# Side-chain preferences at the interface with a myxococcal SRPBCC protein

The starting design was a 63-residue, three-helix minibinder that rested its first two helices against an SRPBCC family protein from Myxococcia. All structures and changes in binding were predicted computationally, and none was confirmed by measurement.

Target sequence: MKLSTQTSIVFPKPREEVFDFCTDDENTARTLQPLGPIAGVAKVEMHEGQILETGAHRTITITDGVAIVEEILDYTRPTRHQYRWVGGIKPPFAWLVRSGTGCWDFAEVSNGTRVTWNYVFELQSPLAYPLALPIVALFKRWMAQGLGAIAAEMAQQSTAATQPPANQATAQ

Starting design: SKIIYYIGVILFVPFLKDLGSGLSPDQLINTVRIVLEELDDDDDDEEDVELVLRIAEEIISSN

Predicted structure:
Amino acid sequence: MKLSTQTSIVFPKPREEVFDFCTDDENTARTLQPLGPIAGVAKVEMHEGQILETGAHRTITITDGVAIVEEILDYTRPTRHQYRWVGGIKPPFAWLVRSGTGCWDFAEVSNGTRVTWNYVFELQSPLAYPLALPIVALFKRWMAQGLGAIAAEMAQQSTAATQPPANQATAQ
Amino acid sequence: SKIIYYIGVILFVPFLKDLGSGLSPDQLINTVRIVLEELDDDDDDEEDVELVLRIAEEIISSN
């Protein structure tokens, strides 16, 4: 049984620039912060000798210290990035969810780039469904917070490039 | 359909206490509020939402 969610925003920037910013490991680790019990991203590392491309693997270290292994299913610059959890999911979350598949779609629109972040969760059984609903709802809020934080970081870097501050507070 | 969402939220509270063991009671309650806001639609009865919140607060504070 599958349960999906998505959120989207429009970045006022060209699609190639938005795609590269959203798929940059350091930008995501800086911006994808915790929301309640949903951990943030602390670090992203490609497996040895691999680059960001279809078939590659990466390890996501989340802010609670757990390491999630992801397989890259699609990396088509500047339009689409898709990945799937293939290891490291722990109880109690692992009791409800077998895997998650994330997908970023980037579309040109009149005032910039529409970024749509979609997740599909494969549940362990239909019995997980009532409990999965609130968890996925919370995960959607985490995704929306993340997109907003990425957009804010991108905007801040554009401003800082003209007059970088001597003592800048880091993103939270 | 509304009933399954409320049942899901009530079941979520004990799960949330395990998952978010480092969170304060106020943070746990706020998490439940966020979930209810996300699941809520325009036709939901505010009394039902407040009842679910009160049940959640009781669970959070009692164990």

Binder helix 1 lay along a hydrophobic target surface running from Y129 to I135 and extending to P92 and L96. The following loop met the target's G36 and P37, while helix 2 covered P134, A137 and L138 and paired acidic side chains with K140 and R141. Each mutant was compared with the best design so far, the incumbent. All substitutions were in the binder.

## The two contacting helices

The predicted verdict on I4L+I34D was reduced binding. Leucine kept the contacts with the target's Y129 and P130, and aspartate still lay against R141, adding a hydrogen bond involving the backbone. Binder L19 lost target P92, but the contacts offered no clear explanation.

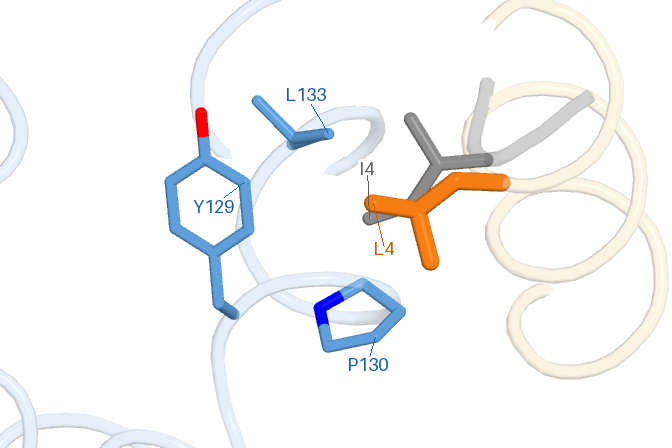
I4L beside target Y129, P130 and L133, with the old side chain gray, the new one orange and target residues blue. Each close-up shows one of several predicted models, with close polar atoms joined by dashes; only those that persist from model to model count as bonds in the text.

With G8L+V35F, the binder was expected to bind far less tightly, and no reliable pose emerged. G8 had grazed the target's P130, L131 and P134, while V35 had rested on P134 and L138. Either larger side chain may have crowded the helices away from the target.

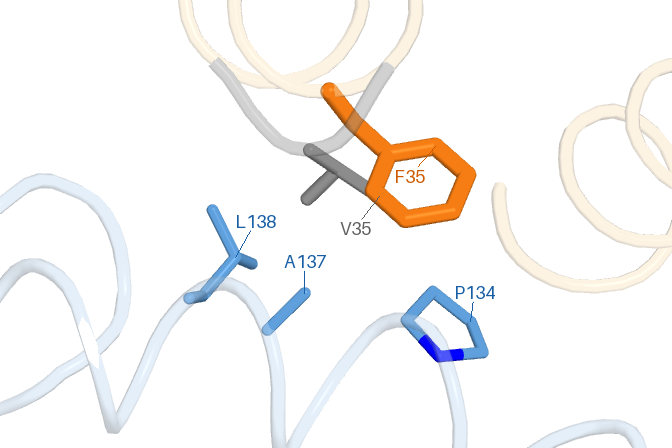
V35F with target P134, A137 and L138.

Predicted affinity for F15V+I34R+E38D+L39I declined steeply, leaving the binding mode uncertain. The mutant shrank a ring that had touched the target's P92, L96, L131 and I135, put a positive charge beside R141, shortened the acid paired with K140 and R141, and reshaped a contact with P134 and A137. No single cause could be separated.

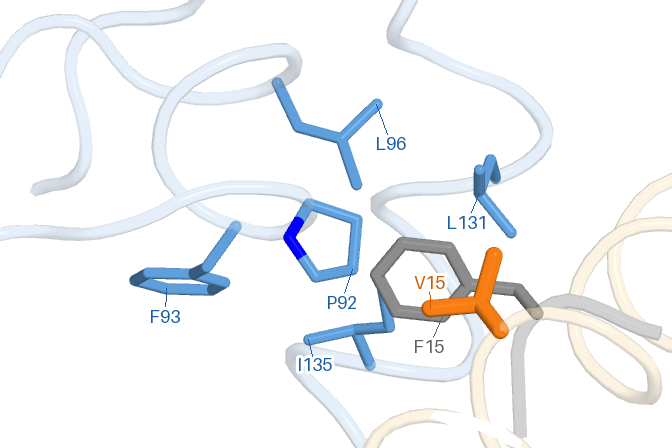
F15V with target P92, F93, L96, L131 and I135.

When L11P+L16F was introduced, modelled affinity fell sharply and the complex could not be placed with confidence. L11 had only brushed the target's P130 and L131, but proline could have distorted helix 1. Phenylalanine also added bulk where L16 had met target P37.

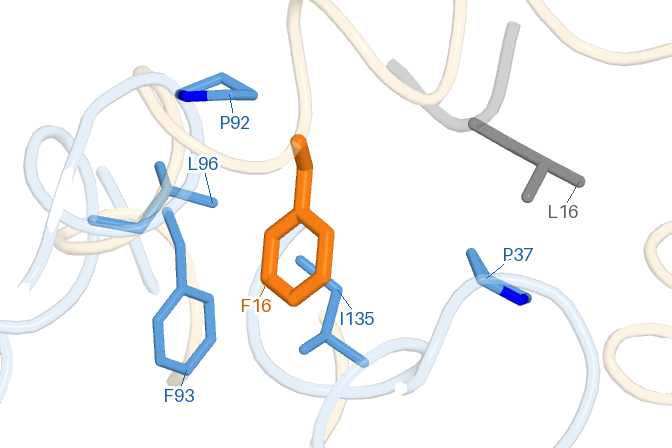
L16F laid onto the earlier design's pose, near target P37, P92 and I135.

F15W+V35L+E37A was judged by prediction to weaken binding. Tryptophan lost the target's L96, leucine retained P134 and L138, and alanine gave up the salt bridge to R141. Binder F12 gained target L138, but L19 and L39 each lost a contact, suggesting that the larger side chains had shifted the fit.

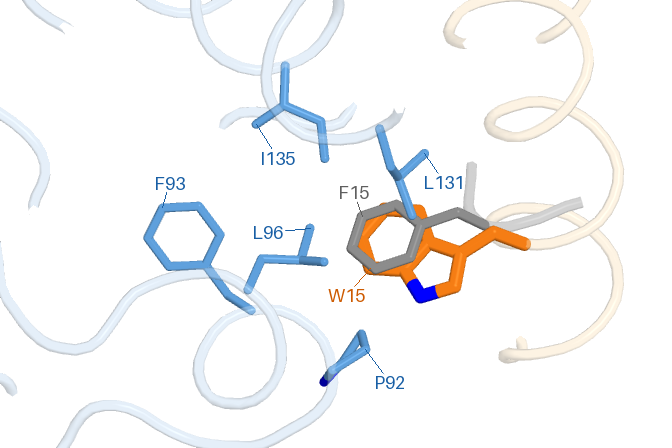
F15W with target P92, L96, L131 and I135.

With I4V+T31V+E37Y, the binder was expected to bind about as tightly as the incumbent. Both valines preserved their predecessors' contacts, with target Y129 and P130 at position 4 and with P37 and L138 at position 31. Tyrosine made no lasting contact, so the salt bridge from binder E37 appeared dispensable here.

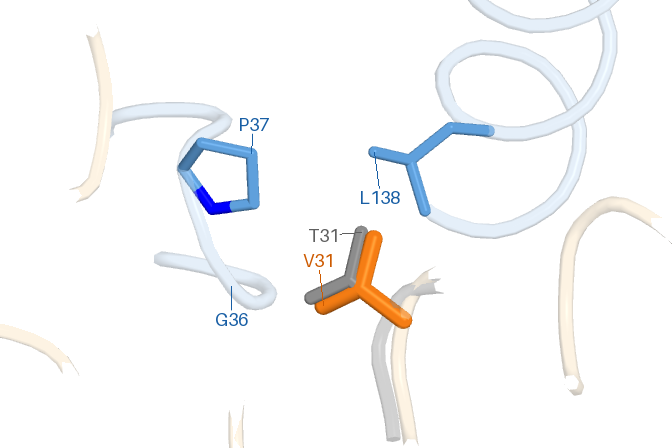
T31V with target G36, P37 and L138.

For F12M+L16W+E38D, predicted affinity dropped below the incumbent's. Methionine lost the target's P134, tryptophan stayed on P37, and aspartate, apparently too short, formed neither of glutamate's salt bridges. Binder F15 also left target P92, L96 and L131, and new contacts earlier in helix 1 did not appear to compensate.

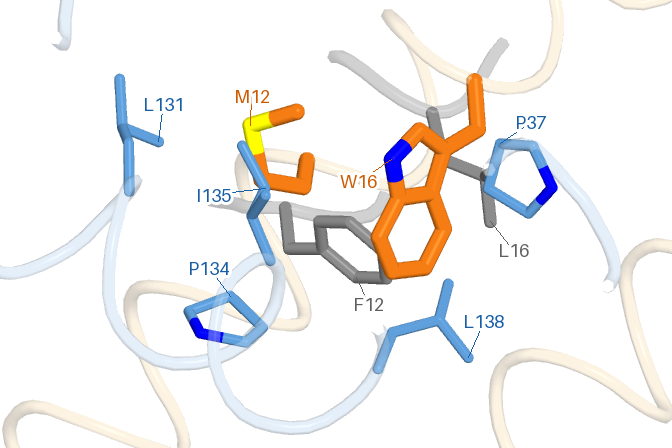
F12M and L16W with target P37, L131, P134, I135 and L138.

## Helix 1 and the positions around it

P14K+D48M raised modelled affinity and became the incumbent. Neither position touched the target steadily before or after, and binder F15 and L19 actually lost contacts, so the interface did not explain the gain. Removing a proline may have stabilized helix 1, although its effect was not separated from that of D48M in helix 3.

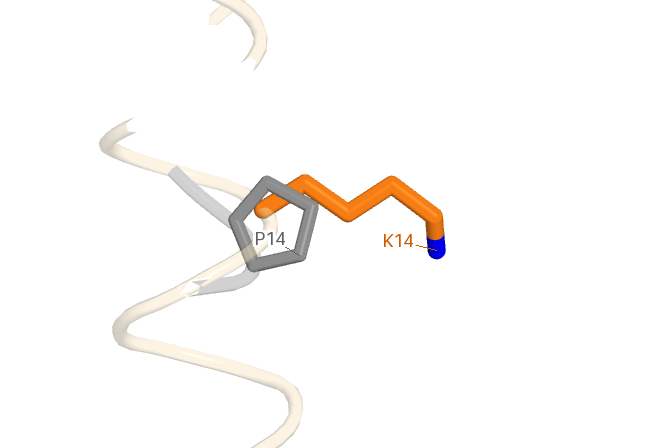
P14K, with no target residue close enough to be drawn.

The predicted verdict on I4T+F12L+F15M was improved binding, and all three substitutions were carried forward. Threonine added the target's L133 to Y129 and P130. Leucine kept L131, P134 and I135 but released L138, while methionine held only P92. Binder Y5 gained target P134, and E38 lost its bridge to K140. Smaller side chains may have let helix 1 settle differently.

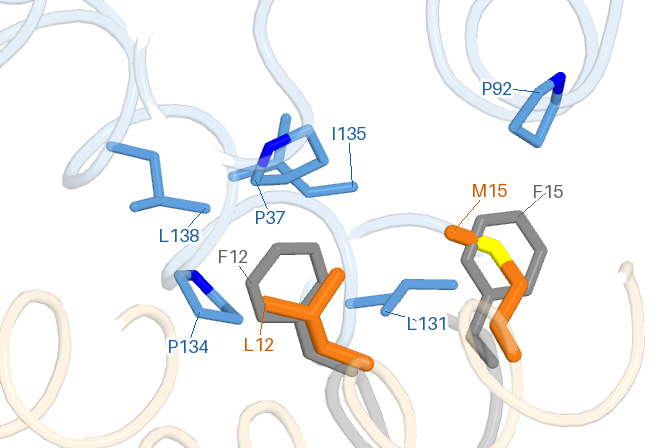
F12L and F15M with target P92, L131, P134, I135 and L138.

With M15F+T31V+R33D, binding was expected to stay about the same, and the incumbent was kept. Phenylalanine reached the target's L96 and L131 as well as P92, valine matched threonine's contacts, and position 33 remained off the interface. The wider contact brought no net gain in this combination.

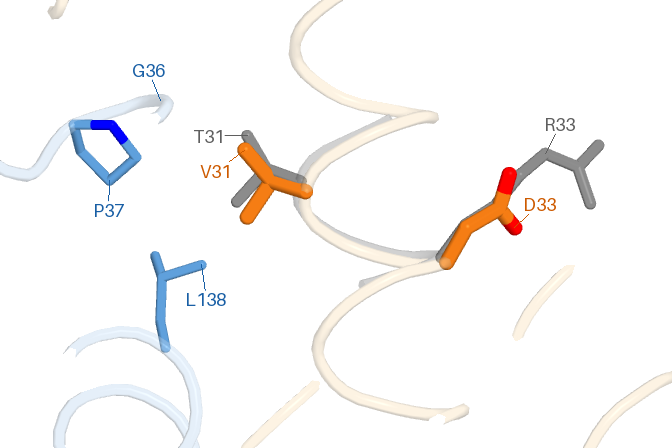
T31V and R33D with target G36, P37 and L138.

Predicted affinity for V9F+L19M+E38A declined severely, with no dependable pose. Alanine could not replace the salt bridge from E38 to target R141. The mutant also put a large ring where V9 had skimmed the target's P134 and altered the side chain on P92, so crowding may have contributed.

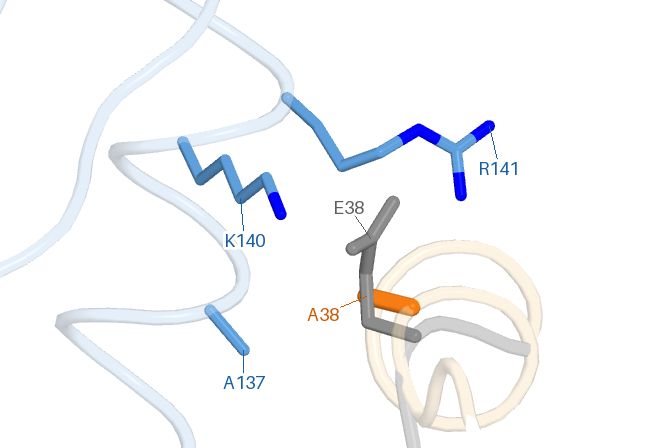
E38A with target A137, K140 and R141.

## The target's G36–P37 loop and the surface toward R141

Modified by L23V+T31I+E37Q, the binder fell in computed affinity. Valine lost leucine's hold on the target's G36 and P37, although I31 picked up G36. Glutamine only brushed R141. Since that salt bridge had been lost before without a net penalty, the loop contact was the likelier cause.

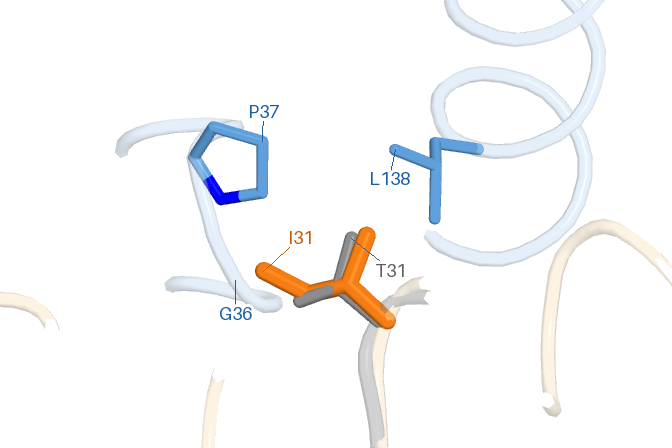
T31I with target G36, P37 and L138.

The prediction for L11E+L23I+I34L was greatly reduced binding. Isoleucine at position 23 also lost the target loop, suggesting that branching near the backbone suited this site poorly. L34 kept target R141 but lost L138, and E11 placed a charge beside the hydrophobic L131, a plausible further cost.

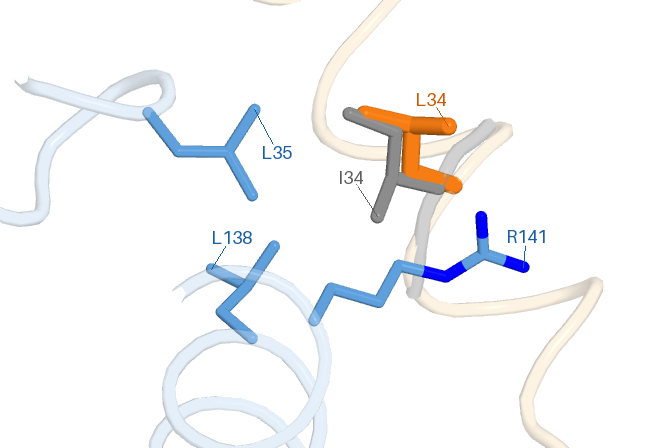
I34L with target L35, L138 and R141.

With L12Y+L19T+I34A, the binder was expected to bind roughly as tightly as before. Tyrosine added the target's L138, which binder positions 31 and 34 lost, and threonine only grazed P92. Alanine remained against R141, with a hydrogen bond involving the backbone. Gains and losses may have cancelled.

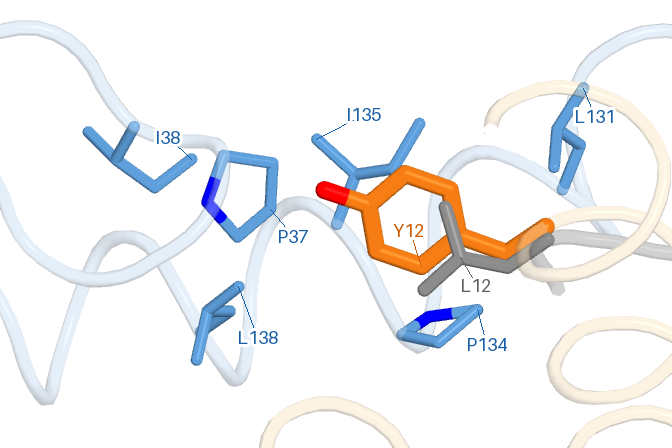
L12Y with target L131, P134, I135 and L138.

T4D+V35T+E38Q brought a large decline in predicted affinity and no trustworthy pose. It placed a charge against the target's Y129, P130 and L133, put a hydroxyl against P134 and L138, and neutralized the acid paired with R141. Each change plausibly mismatched its surroundings.

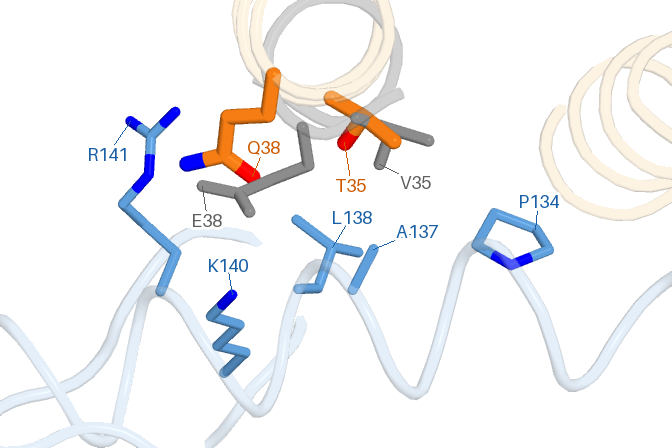
E38Q and V35T laid onto the earlier design's pose, with target P134, L138, K140 and R141.

## The hydrophobic face and its margins

Under V9S+L12F+I34L, modelled affinity fell. Serine grazed the target's P134 as valine had, phenylalanine added P37 and L138, and L34 added target L35. Only binder Y5 lost a partner, P134, so the broader contacts did not account for the decline.

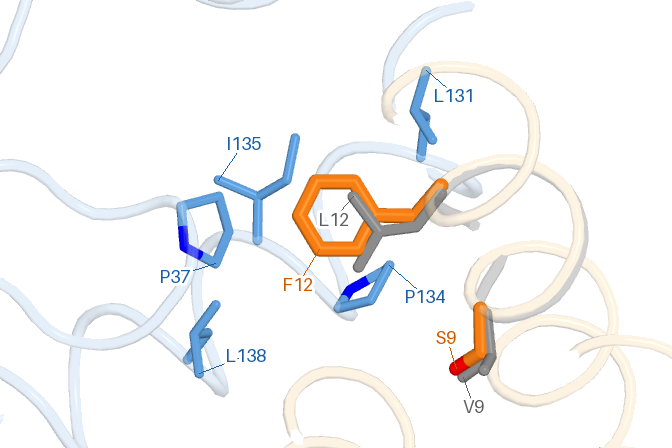
L12F and V9S with target P37, L131, P134, I135 and L138.

The predicted verdict on M15F+L19T+E50Q+L53K was improved binding, making this mutant the incumbent. Phenylalanine again reached the target's L96 and L131, and threonine kept P92, while the helix 3 positions made no steady contact. M15F and L19T had each appeared in a neutral mutant, so the gain may have required their pairing or the helix 3 changes.

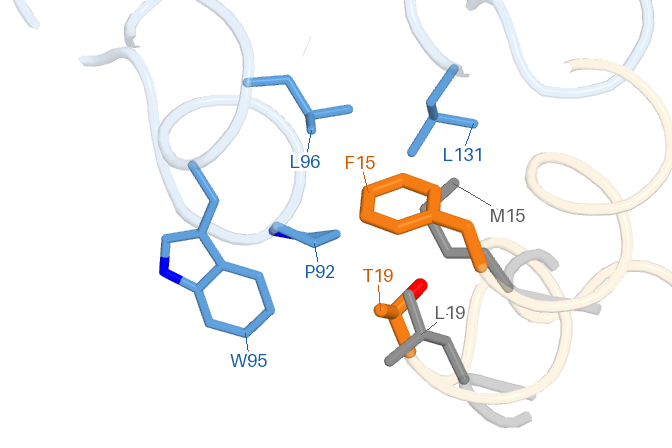
M15F and L19T with target P92, W95, L96 and L131.

With I3L+I29M+E37D+D41P, binding was expected to remain about level, and the incumbent stood. Positions 3, 29 and 41 stayed off the interface. Aspartate lost the salt bridge to target R141, while binder E38 regained one with K140, perhaps offsetting the loss.

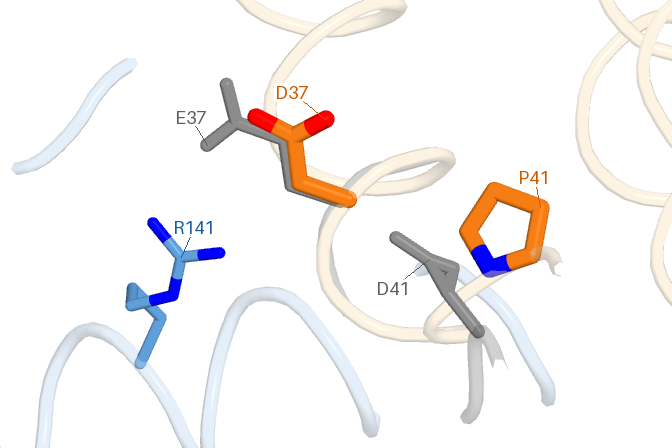
E37D and D41P with target R141.

## What the target wants from a binder

The best design carried I4T+F12L+P14K+L19T+D48M+E50Q+L53K, with phenylalanine restored at position 15. It was predicted to bind far better than the starting design, through a confidently modelled interface.

Final design: SKITYYIGVILLVKFLKDTGSGLSPDQLINTVRIVLEELDDDDDDEEMVQLVKRIAEEIISSN

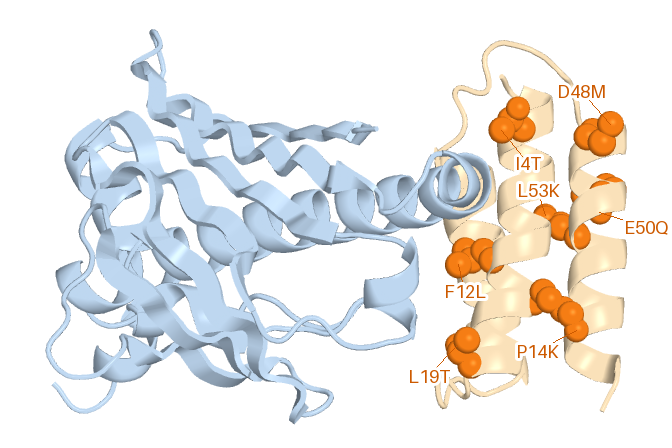
The whole final complex, with the target pale blue, the binder pale orange and side chains differing from the start as orange spheres.

The predictions favored a largely hydrophobic helix 1 of moderate bulk. Binder T4 and Y5 covered the target surface around P130 and L133, L11 and L12 met L131, and L12 extended to P134 and I135. F15 spanned target P92, L96 and L131, with T19 also on P92, although methionine was tolerated at position 15. Leucines at binder positions 16 and 23 held the target loop around P37.

On helix 2, the predictions favored threonine or valine at position 31, isoleucine or alanine at 34, and valine at 35 against the target's P134 and L138. Glutamate at position 38, paired with target R141, seemed more important than at 37: every mutant replacing E38 fared worse, whereas E37 was sometimes expendable.

The models argued against proline within helix 1, charges at positions 4, 11 and 34, large side chains at 8, 9, 16 and 35, and valine or isoleucine at 23. Because substitutions were always combined, these preferences remain inferences. Additional contacts did not reliably improve predicted binding, and positions away from the interface also deserved attention.